Nanobody edits at a mixed polar and hydrophobic site on RuvA

The site posed a problem of mixed chemistry: tyrosine-rich strands lay beside helices bearing both aliphatic and charged side chains. A binder had to cover the oily patches without stranding polar groups away from water. The target was RuvA from Mycoplasmatota, a protein that binds Holliday junctions in DNA. All structures were models, and effects on binding were predicted from them rather than measured.

Target sequence: MLLYKLGEIVYKKSNNLIFGNKGDGYLVIVSDESRYKINEKVKLYLYEYITEYNKTTYGFKDFNELLLFLDLISIDKIGPKIAMGILDKGWENVVKLITQENWQEISKFPFVNESTARLLCVELSEKWTKIMNCKSKDKSSSKLKINKLKEILN

Starting nanobody: QVQLVESGGGLVQAGDSLRLACAASGITGLMIHQGWFRQAPGKEREYIARISVADNYAYYADSVKGRYTISRDNAKNTAYLQMNSLKPEDTANYYCAALLLINRGGELVKEDYWGQGTQVTVSS

This is the structural model for those sequences.
């Protein structure tokens, strides 16, 4: 089940968070854990599953981080655990390597061999180049509009 | 139980168009993508196209790029394959496939599901 929640980080040890929302505590597994601080109020995108013995939830700070997770697990030989391990390098850094088609650096990730790294680049580079180009244009356009407005008001 | 049901196959003439549908039901877990493969008699199964469920991003095999369009109705959990400018070489059994992230024995795993296929026959 995929959703987002607003809440607070009440505990952190390595990649494991306890995320508090409306009086409930969620054990959430994240990547690149240095982005999270105890008592921080955050929005998390969550994928949750429940077993007879425990409840396990993956958490993502950004929608694009979640989207990259899903794209990674679509690649042969990449399951959820390997994908979270890849994202530990920082999702934006991973996207940079993908868009540069830098399979050499990607093959250095844990449990990612050369053929998997090449396949990942072939499959994902076009999509993520488009996503990052659109994001870059939006930032530039907003900054340019603000500067243009300041010129007019003077 | 996860089921994929294809429809829209049939006999058409070269140059015609056809629209296949793949309705997914009984979904447990998270669907990553839906897609299409085909198999002509005596040949290996061939990848055609897939669509990412999260953002509807479409991927195509080179053999059909420009002639086929994949789309998805997220509310109906249904993928569509619009096939234009059909050729006799497109004659095949067309299979829907889906990749899911599911809970199996307390562990998240990815798993492929397949439909039964729908026949497309293109006469000259």
């Amino acid at each position: 089940m995929l959703l987002y929640k607003l809440g607070e980080i009440v505990y952190k040890k390595s990649n494991n968070l306890i995320f508090g929302n409306k009086g409930d505590g969620y054990l959430v597994i994240v990547s690149d854990e240095s982005r999270y601080k105890i008592n921080e109020k955050v929005k998390l995108y969550l994928y949750e599953y429940i077993t007879e013995y425990n409840k396990t939830t993956y958490g993502f700070k950004d929608f694009n981080e979640l989207l990259l997770f899903l794209d990674l697990i679509s690649i042969d030989k990449i399951g959820p655990k390997i994908a979270m391990g890849i994202l530990d390098k920082g999702w934006e850094n991973v996207v940079k390597l993908i868009t540069q088609e830098n399979w050499q650096e990607i093959s250095k990730f844990p449990f990612v061999n050369e053929s998997t790294a090449r396949l990942l680049c072939v499959e994902l580079s076009e999509k993520w180049t488009k996503i990052m180009n659109c994001k870059s244009k939006d930032k530039s356009s907003s900054k340019l509009k603000i500067n243009k407005l300041k010129e007019i008001l003077n | 139980q996860v089921q994929l049901v294809e429809s829209g196959g049939g006999l058409v003439q070269a140059g015609d168009s056809l629209r296949l549908a793949c309705a997914a039901s009984g979904i447990t877990g998270l669907m990553i993508h839906q897609g299409w493969f085909r198999q002509a008699p005596g040949k290996e199964r061939e990848y055609i196209a897939r669509i990412s469920v999260a953002d509807n991003y479409a991927y195509y095999a080179d053999s059909v790029k420009g002639r086929y369009t994949i789309s998805r109705d997220n509310a109906k959990n249904t993928a569509y394959l619009q096939m234009n400018s059909l050729k006799p070489e497109d004659t095949a059994n067309y299979y829907c496939a889906a990749l899911l992230l599911i809970n199996r024995g307390g562990e998240l795993v990815k798993e492929d599901y397949w439909g039964q296929g729908t026949q497309v026959t293109v006469s000259s």

Numbering ran sequentially along each chain, without an antibody scheme. Each mutant was compared with the parent sequence, the best design up to that point.

Mutant 1. G29I changed a CDR1 glycine with no stable contact. K110H replaced a CDR3 lysine that hydrogen-bonded to the backbone of target I73, I75 and I78. The pair was expected to reduce affinity sharply, and no reliable complex emerged. Histidine probably lacked the reach and charge to serve those carbonyls, although losing glycine's flexibility could also have mattered.

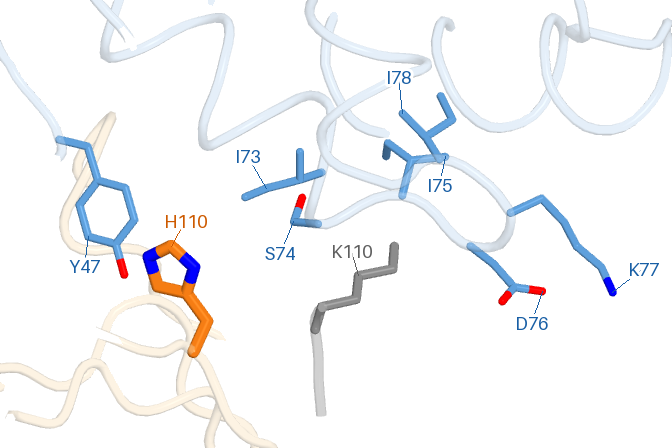
K110H overlaid on the parent pose near target I73, I75 and I78, with the old side chain gray, the new one orange and target residues blue. Dashes in these pictures mark polar contacts in a single prediction; the text goes by what most predictions agree on, which may be fewer bonds.

Mutant 2. The edits were A54I and D55T in CDR2, and I102V and E107G in CDR3. Binder D55 had packed against target L67 and formed a salt bridge with K127, while the other three made little or no contact. A large drop in affinity was predicted, with no dependable placement. Threonine could not supply the salt bridge, a plausible but unisolated cause.

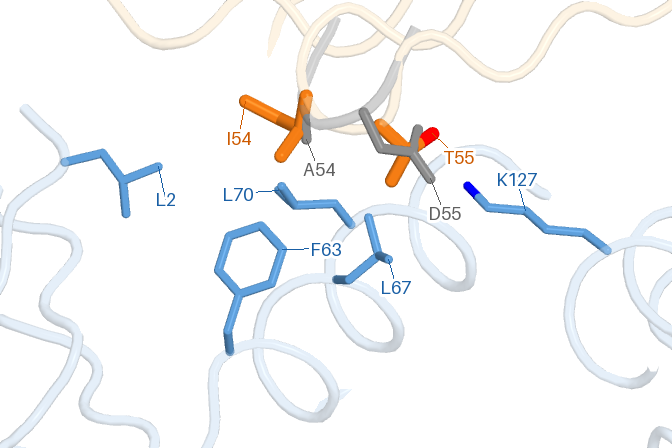
A54I and D55T overlaid on the parent pose beside target F63, L67, L70 and K127.

Mutant 3. L30V shortened a CDR1 side chain resting on target L2 and Y47, and S52L replaced a CDR2 serine that grazed target D71 and K127. Expected affinity fell steeply, and the binding mode became uncertain. Leucine may have shielded those charged residues from water without offering a hydrogen bond.

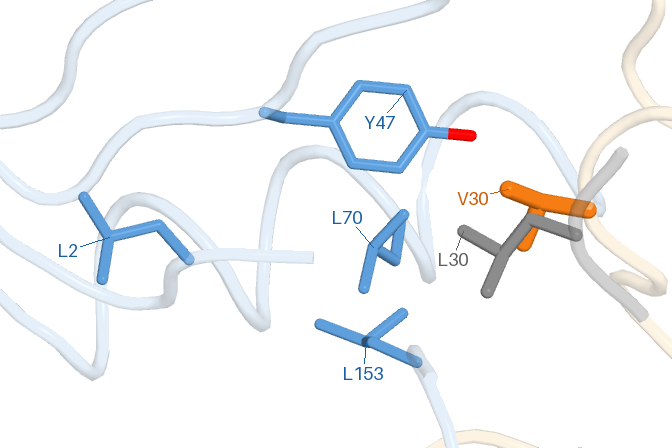
L30V beside target L2, Y47 and L70.

Mutant 4. This combined L30Y, I32L, Y57F and G106S. Binder L30 had touched target L2 and Y47, I32 had met I73, Y57 had lain against K127, and the G106 backbone had bonded to Y49. The set was expected to reduce affinity. Binder Y30 traded target L2 for M1 and L70, L32 added L70, and F57 added K130. However, S106 lost the backbone bond and binder L101 left target P80. The new packing apparently did not offset the disturbance to CDR3.

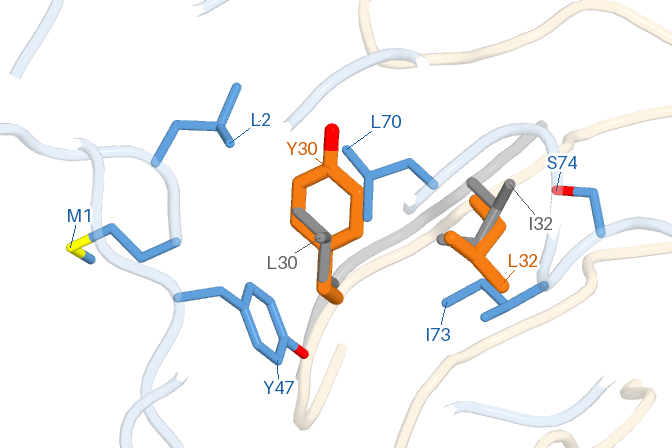
L30Y and I32L among target M1, L2, Y47, L70 and I73.

Mutant 5. H33I and A54I changed residues with only glancing contacts. N103R replaced an asparagine that touched target Y49 and bonded to the I50 backbone, and L108E a leucine packed on target Y47, Y49 and Y58. Weaker binding was predicted. Binder I54 reached target L66 and L70, while R103 lay along Y49, T51 and N54 without the I50 bond. Binder E108 bonded to target Y58 but lost Y47, and burying its charge among rings may have been costly.

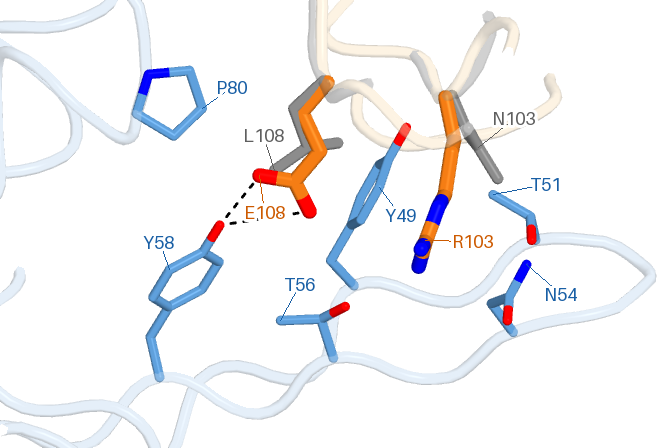
L108E and N103R near target Y49, N54, Y58 and P80, with the parent overlaid on the new pose.

Mutant 6. A54L enlarged an alanine that just brushed target F63, L67 and L70. G106H replaced the glycine whose backbone bonded to target Y49. Together they were expected to enhance affinity greatly, and this mutant became the parent sequence. Binder L54 packed against target F63, L66, L67, L70 and I152, H106 exchanged the backbone bond for packing on Y53, and L30 gained L70. Covering the hydrophobic patch probably helped, though the two edits' shares were unresolved.

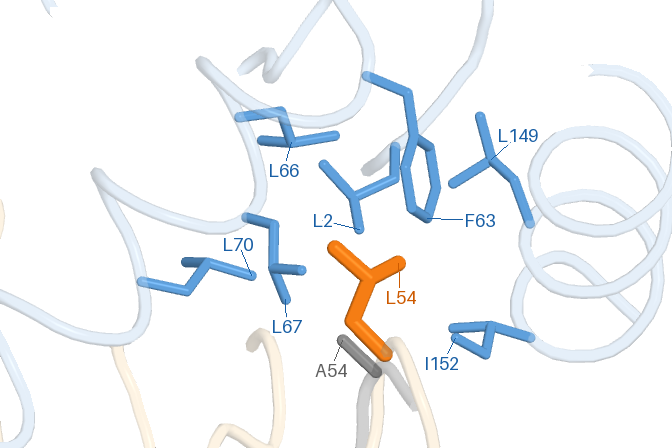
A54L among target F63, L66, L67, L70 and I152.

Mutant 7. S52Q lengthened the serine near target D71 and K127, and L108P replaced a leucine now touching target Y47, Y49, Y58 and P80. Expected affinity was essentially unchanged, so the parent sequence stayed. Binder Q52 hydrogen-bonded to target D71, and P108 kept all of leucine's partners. The binder backbone at G105 and E107 bonded to target Y49, while L30 lost L70. Gains and losses seemed to cancel.

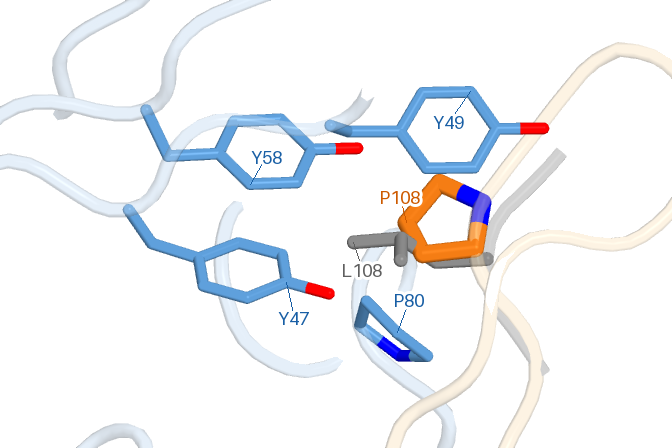
L108P against target Y47, Y49, Y58 and P80.

Mutant 8. D55S and Y57W altered two binder residues contacting target K127, with D55 also touching L67 and bonding through its backbone to K148. L101F changed a leucine packed on target Y47, I73 and P80, and L108S its neighbour on the tyrosine patch. These edits were expected to reduce affinity severely and left no credible pose. Lost charge, lost hydrophobic cover or crowding by larger rings could each have contributed.

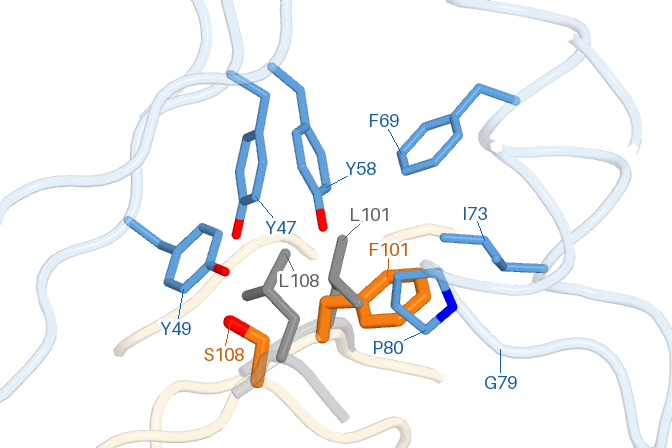
L108S and L101F overlaid on the parent pose near target Y47, Y58, I73 and P80.

Mutant 9. L30S replaced the leucine on target L2, Y47 and L70, while H106G reverted the histidine on target Y53. Affinity was expected to decline. Binder S30 hydrogen-bonded to target Y47 and touched M1, G106 regained its bond to Y49, and Y59 bonded to K127, but L101 lost P80. In this pose, the added bonds apparently did not repay the lost packing.

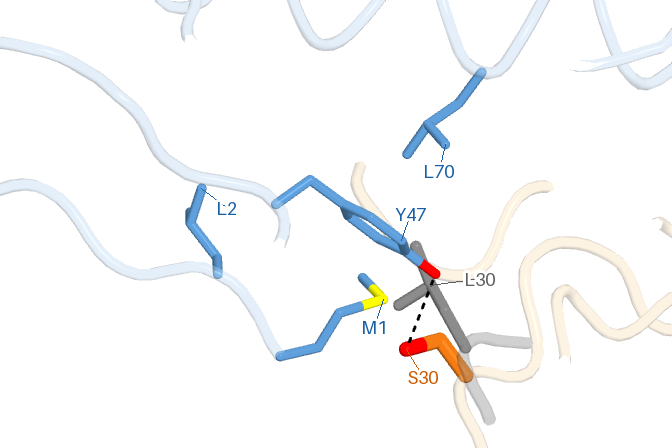
L30S beside target M1, L2, Y47 and L70.

Mutant 10. Y57K replaced the ring lying on target K127, and L108W enlarged the leucine against target Y47, Y49, Y58 and P80. The prediction was much weaker binding, without a settled orientation. Lysine may have been repelled by target K127, and tryptophan may have been too bulky for the patch.

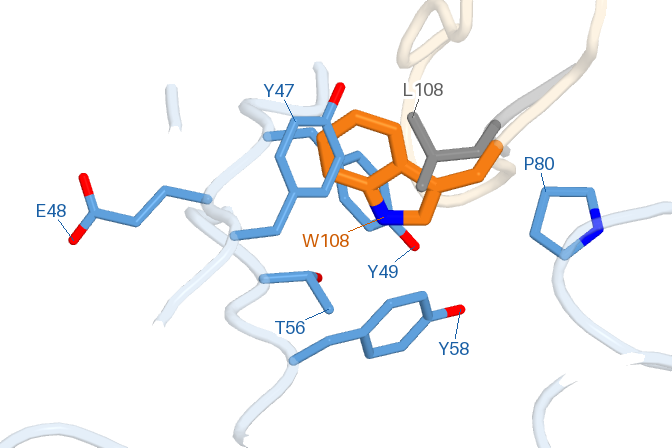
L108W overlaid on the parent pose among target Y47, Y49, Y58 and P80.

Mutant 11. V53A trimmed a CDR2 valine that skimmed target I152, and Y57P replaced the tyrosine on target K127. A heavy loss of affinity was expected, and the complex was poorly defined. Proline removed a flat surface for the lysine's chain and may also have distorted CDR2.

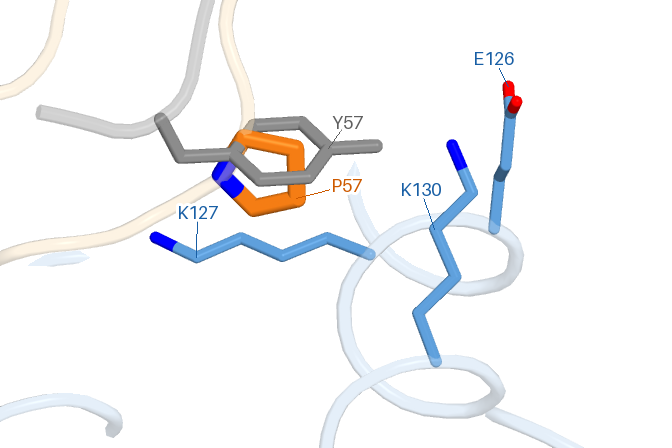
Y57P overlaid on the parent pose near target E126, K127 and K130.

Mutant 12. The edits were L30W, Y59E, N103V and K110W. Binder L30 had packed on target L2, Y47 and L70, Y59 had lightly touched D71, E123, L124 and K127, N103 had met Y49, and K110 had bonded to the I73–I78 backbone. The combination was expected to cut affinity drastically, and no trustworthy pose remained. Tryptophan could hardly replace lysine's ammonium group, and E59 added negative charge near two target acids; either might have been responsible.

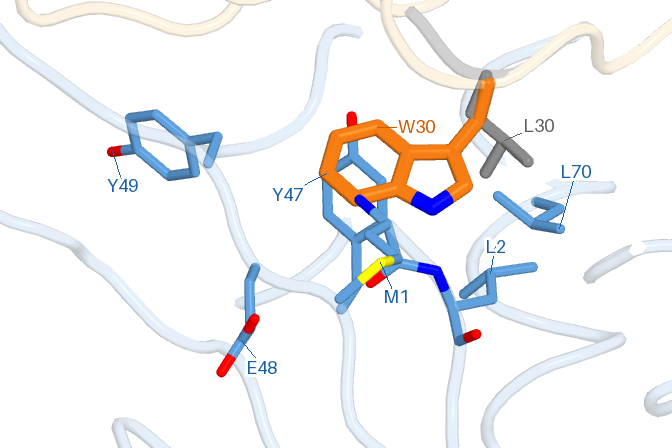
L30W overlaid on the parent pose near target L2, Y47, Y49 and L70.

Mutant 13. H33Q changed a CDR1 histidine at the edge of target S74, and L54K replaced the leucine on the target's F63, L66, L67, L70 and I152 patch. Predicted affinity dropped markedly, with no convincing arrangement of the chains. Placing a charge against that oily surface seemed the likelier cause.

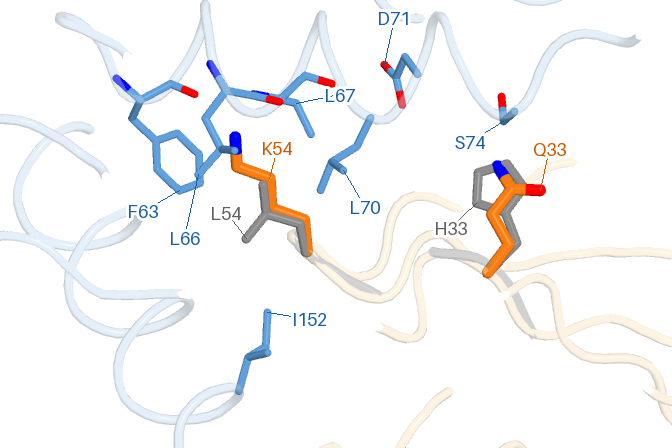
L54K and H33Q overlaid on the parent pose near target F63, L67, L70 and S74.

Mutant 14. I32L reshaped a side chain on target I73, and Y57S removed the ring on target K127. The pair was expected to reduce affinity greatly and gave no reliable pose. Since mutant 4 had kept a pose with I32L and Y57F, suspicion fell mainly on losing the ring.

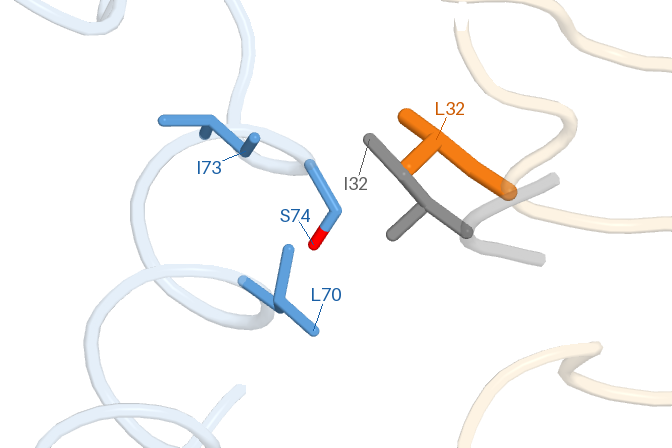
I32L beside target L70, I73 and S74.

Mutant 15. This joined L30S, S52Q, L54V and L108P. Binder L30 had packed on target L2, Y47 and L70, S52 had grazed D71 and K127, L54 had covered the patch around L67, and L108 had met the strand tyrosines and P80. The set was expected to enhance affinity greatly and became the parent sequence. The nanobody shifted. Its S30 bonded to target Y47, Q52 to D71 and S74, H33 to S74, and the G29 backbone to that of I50. Packing shrank: binder V54 kept only target L70, P108 kept Y58 and P80, and L101 left Y47, while L99 moved from S74 to I73, which I32 vacated. Smaller residues perhaps allowed a closer polar fit. The gain likely depended on the combination, since L30S and the S52Q/L108P pair had appeared earlier without improving the design.

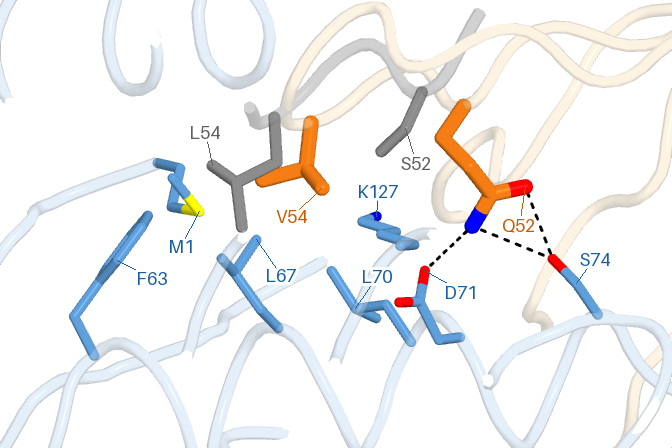
L54V and S52Q near target L67, L70, D71 and S74.

Mutant 15 was the best design overall, with a confidently modelled interface and much higher expected affinity than the start. Its net edits were L30S, S52Q, A54V, G106H and L108P.

Final nanobody: QVQLVESGGGLVQAGDSLRLACAASGITGSMIHQGWFRQAPGKEREYIARIQVVDNYAYYADSVKGRYTISRDNAKNTAYLQMNSLKPEDTANYYCAALLLINRGHEPVKEDYWGQGTQVTVSS

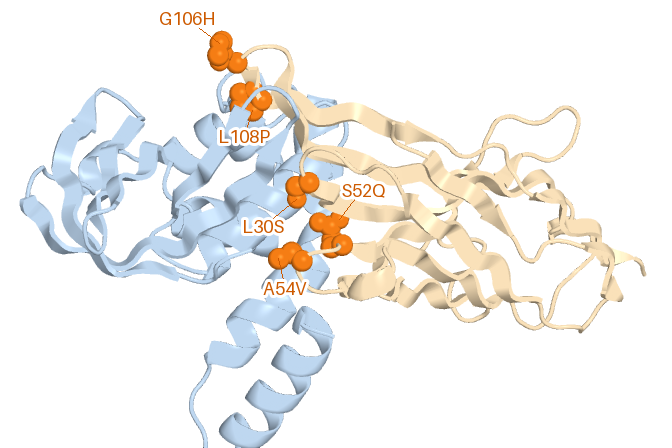
The whole final complex, with the target pale blue, the binder pale orange and side chains differing from the start as orange spheres.

The predictions favored a binder that kept its charged contacts: K110 at the backbone of target I73, I75 and I78, R50 against E123, and D55 against K127, with a tyrosine at 57 alongside. They favored modest nonpolar side chains at binder 54 for target L70, at 99 for I73, and at 101 and 108 around Y49, Y58 and P80. In the final pose, neutral polar groups completed the fit: binder S30 at target Y47, H33 and Q52 at S74 and D71, and N103 and H106 around N54. With the caveat that edits always came in groups, the predictions argued against charge at binder 54 or 108, tryptophan at 30 or 108, leucine at 52, and giving up D55, K110 or the six-membered ring at 57.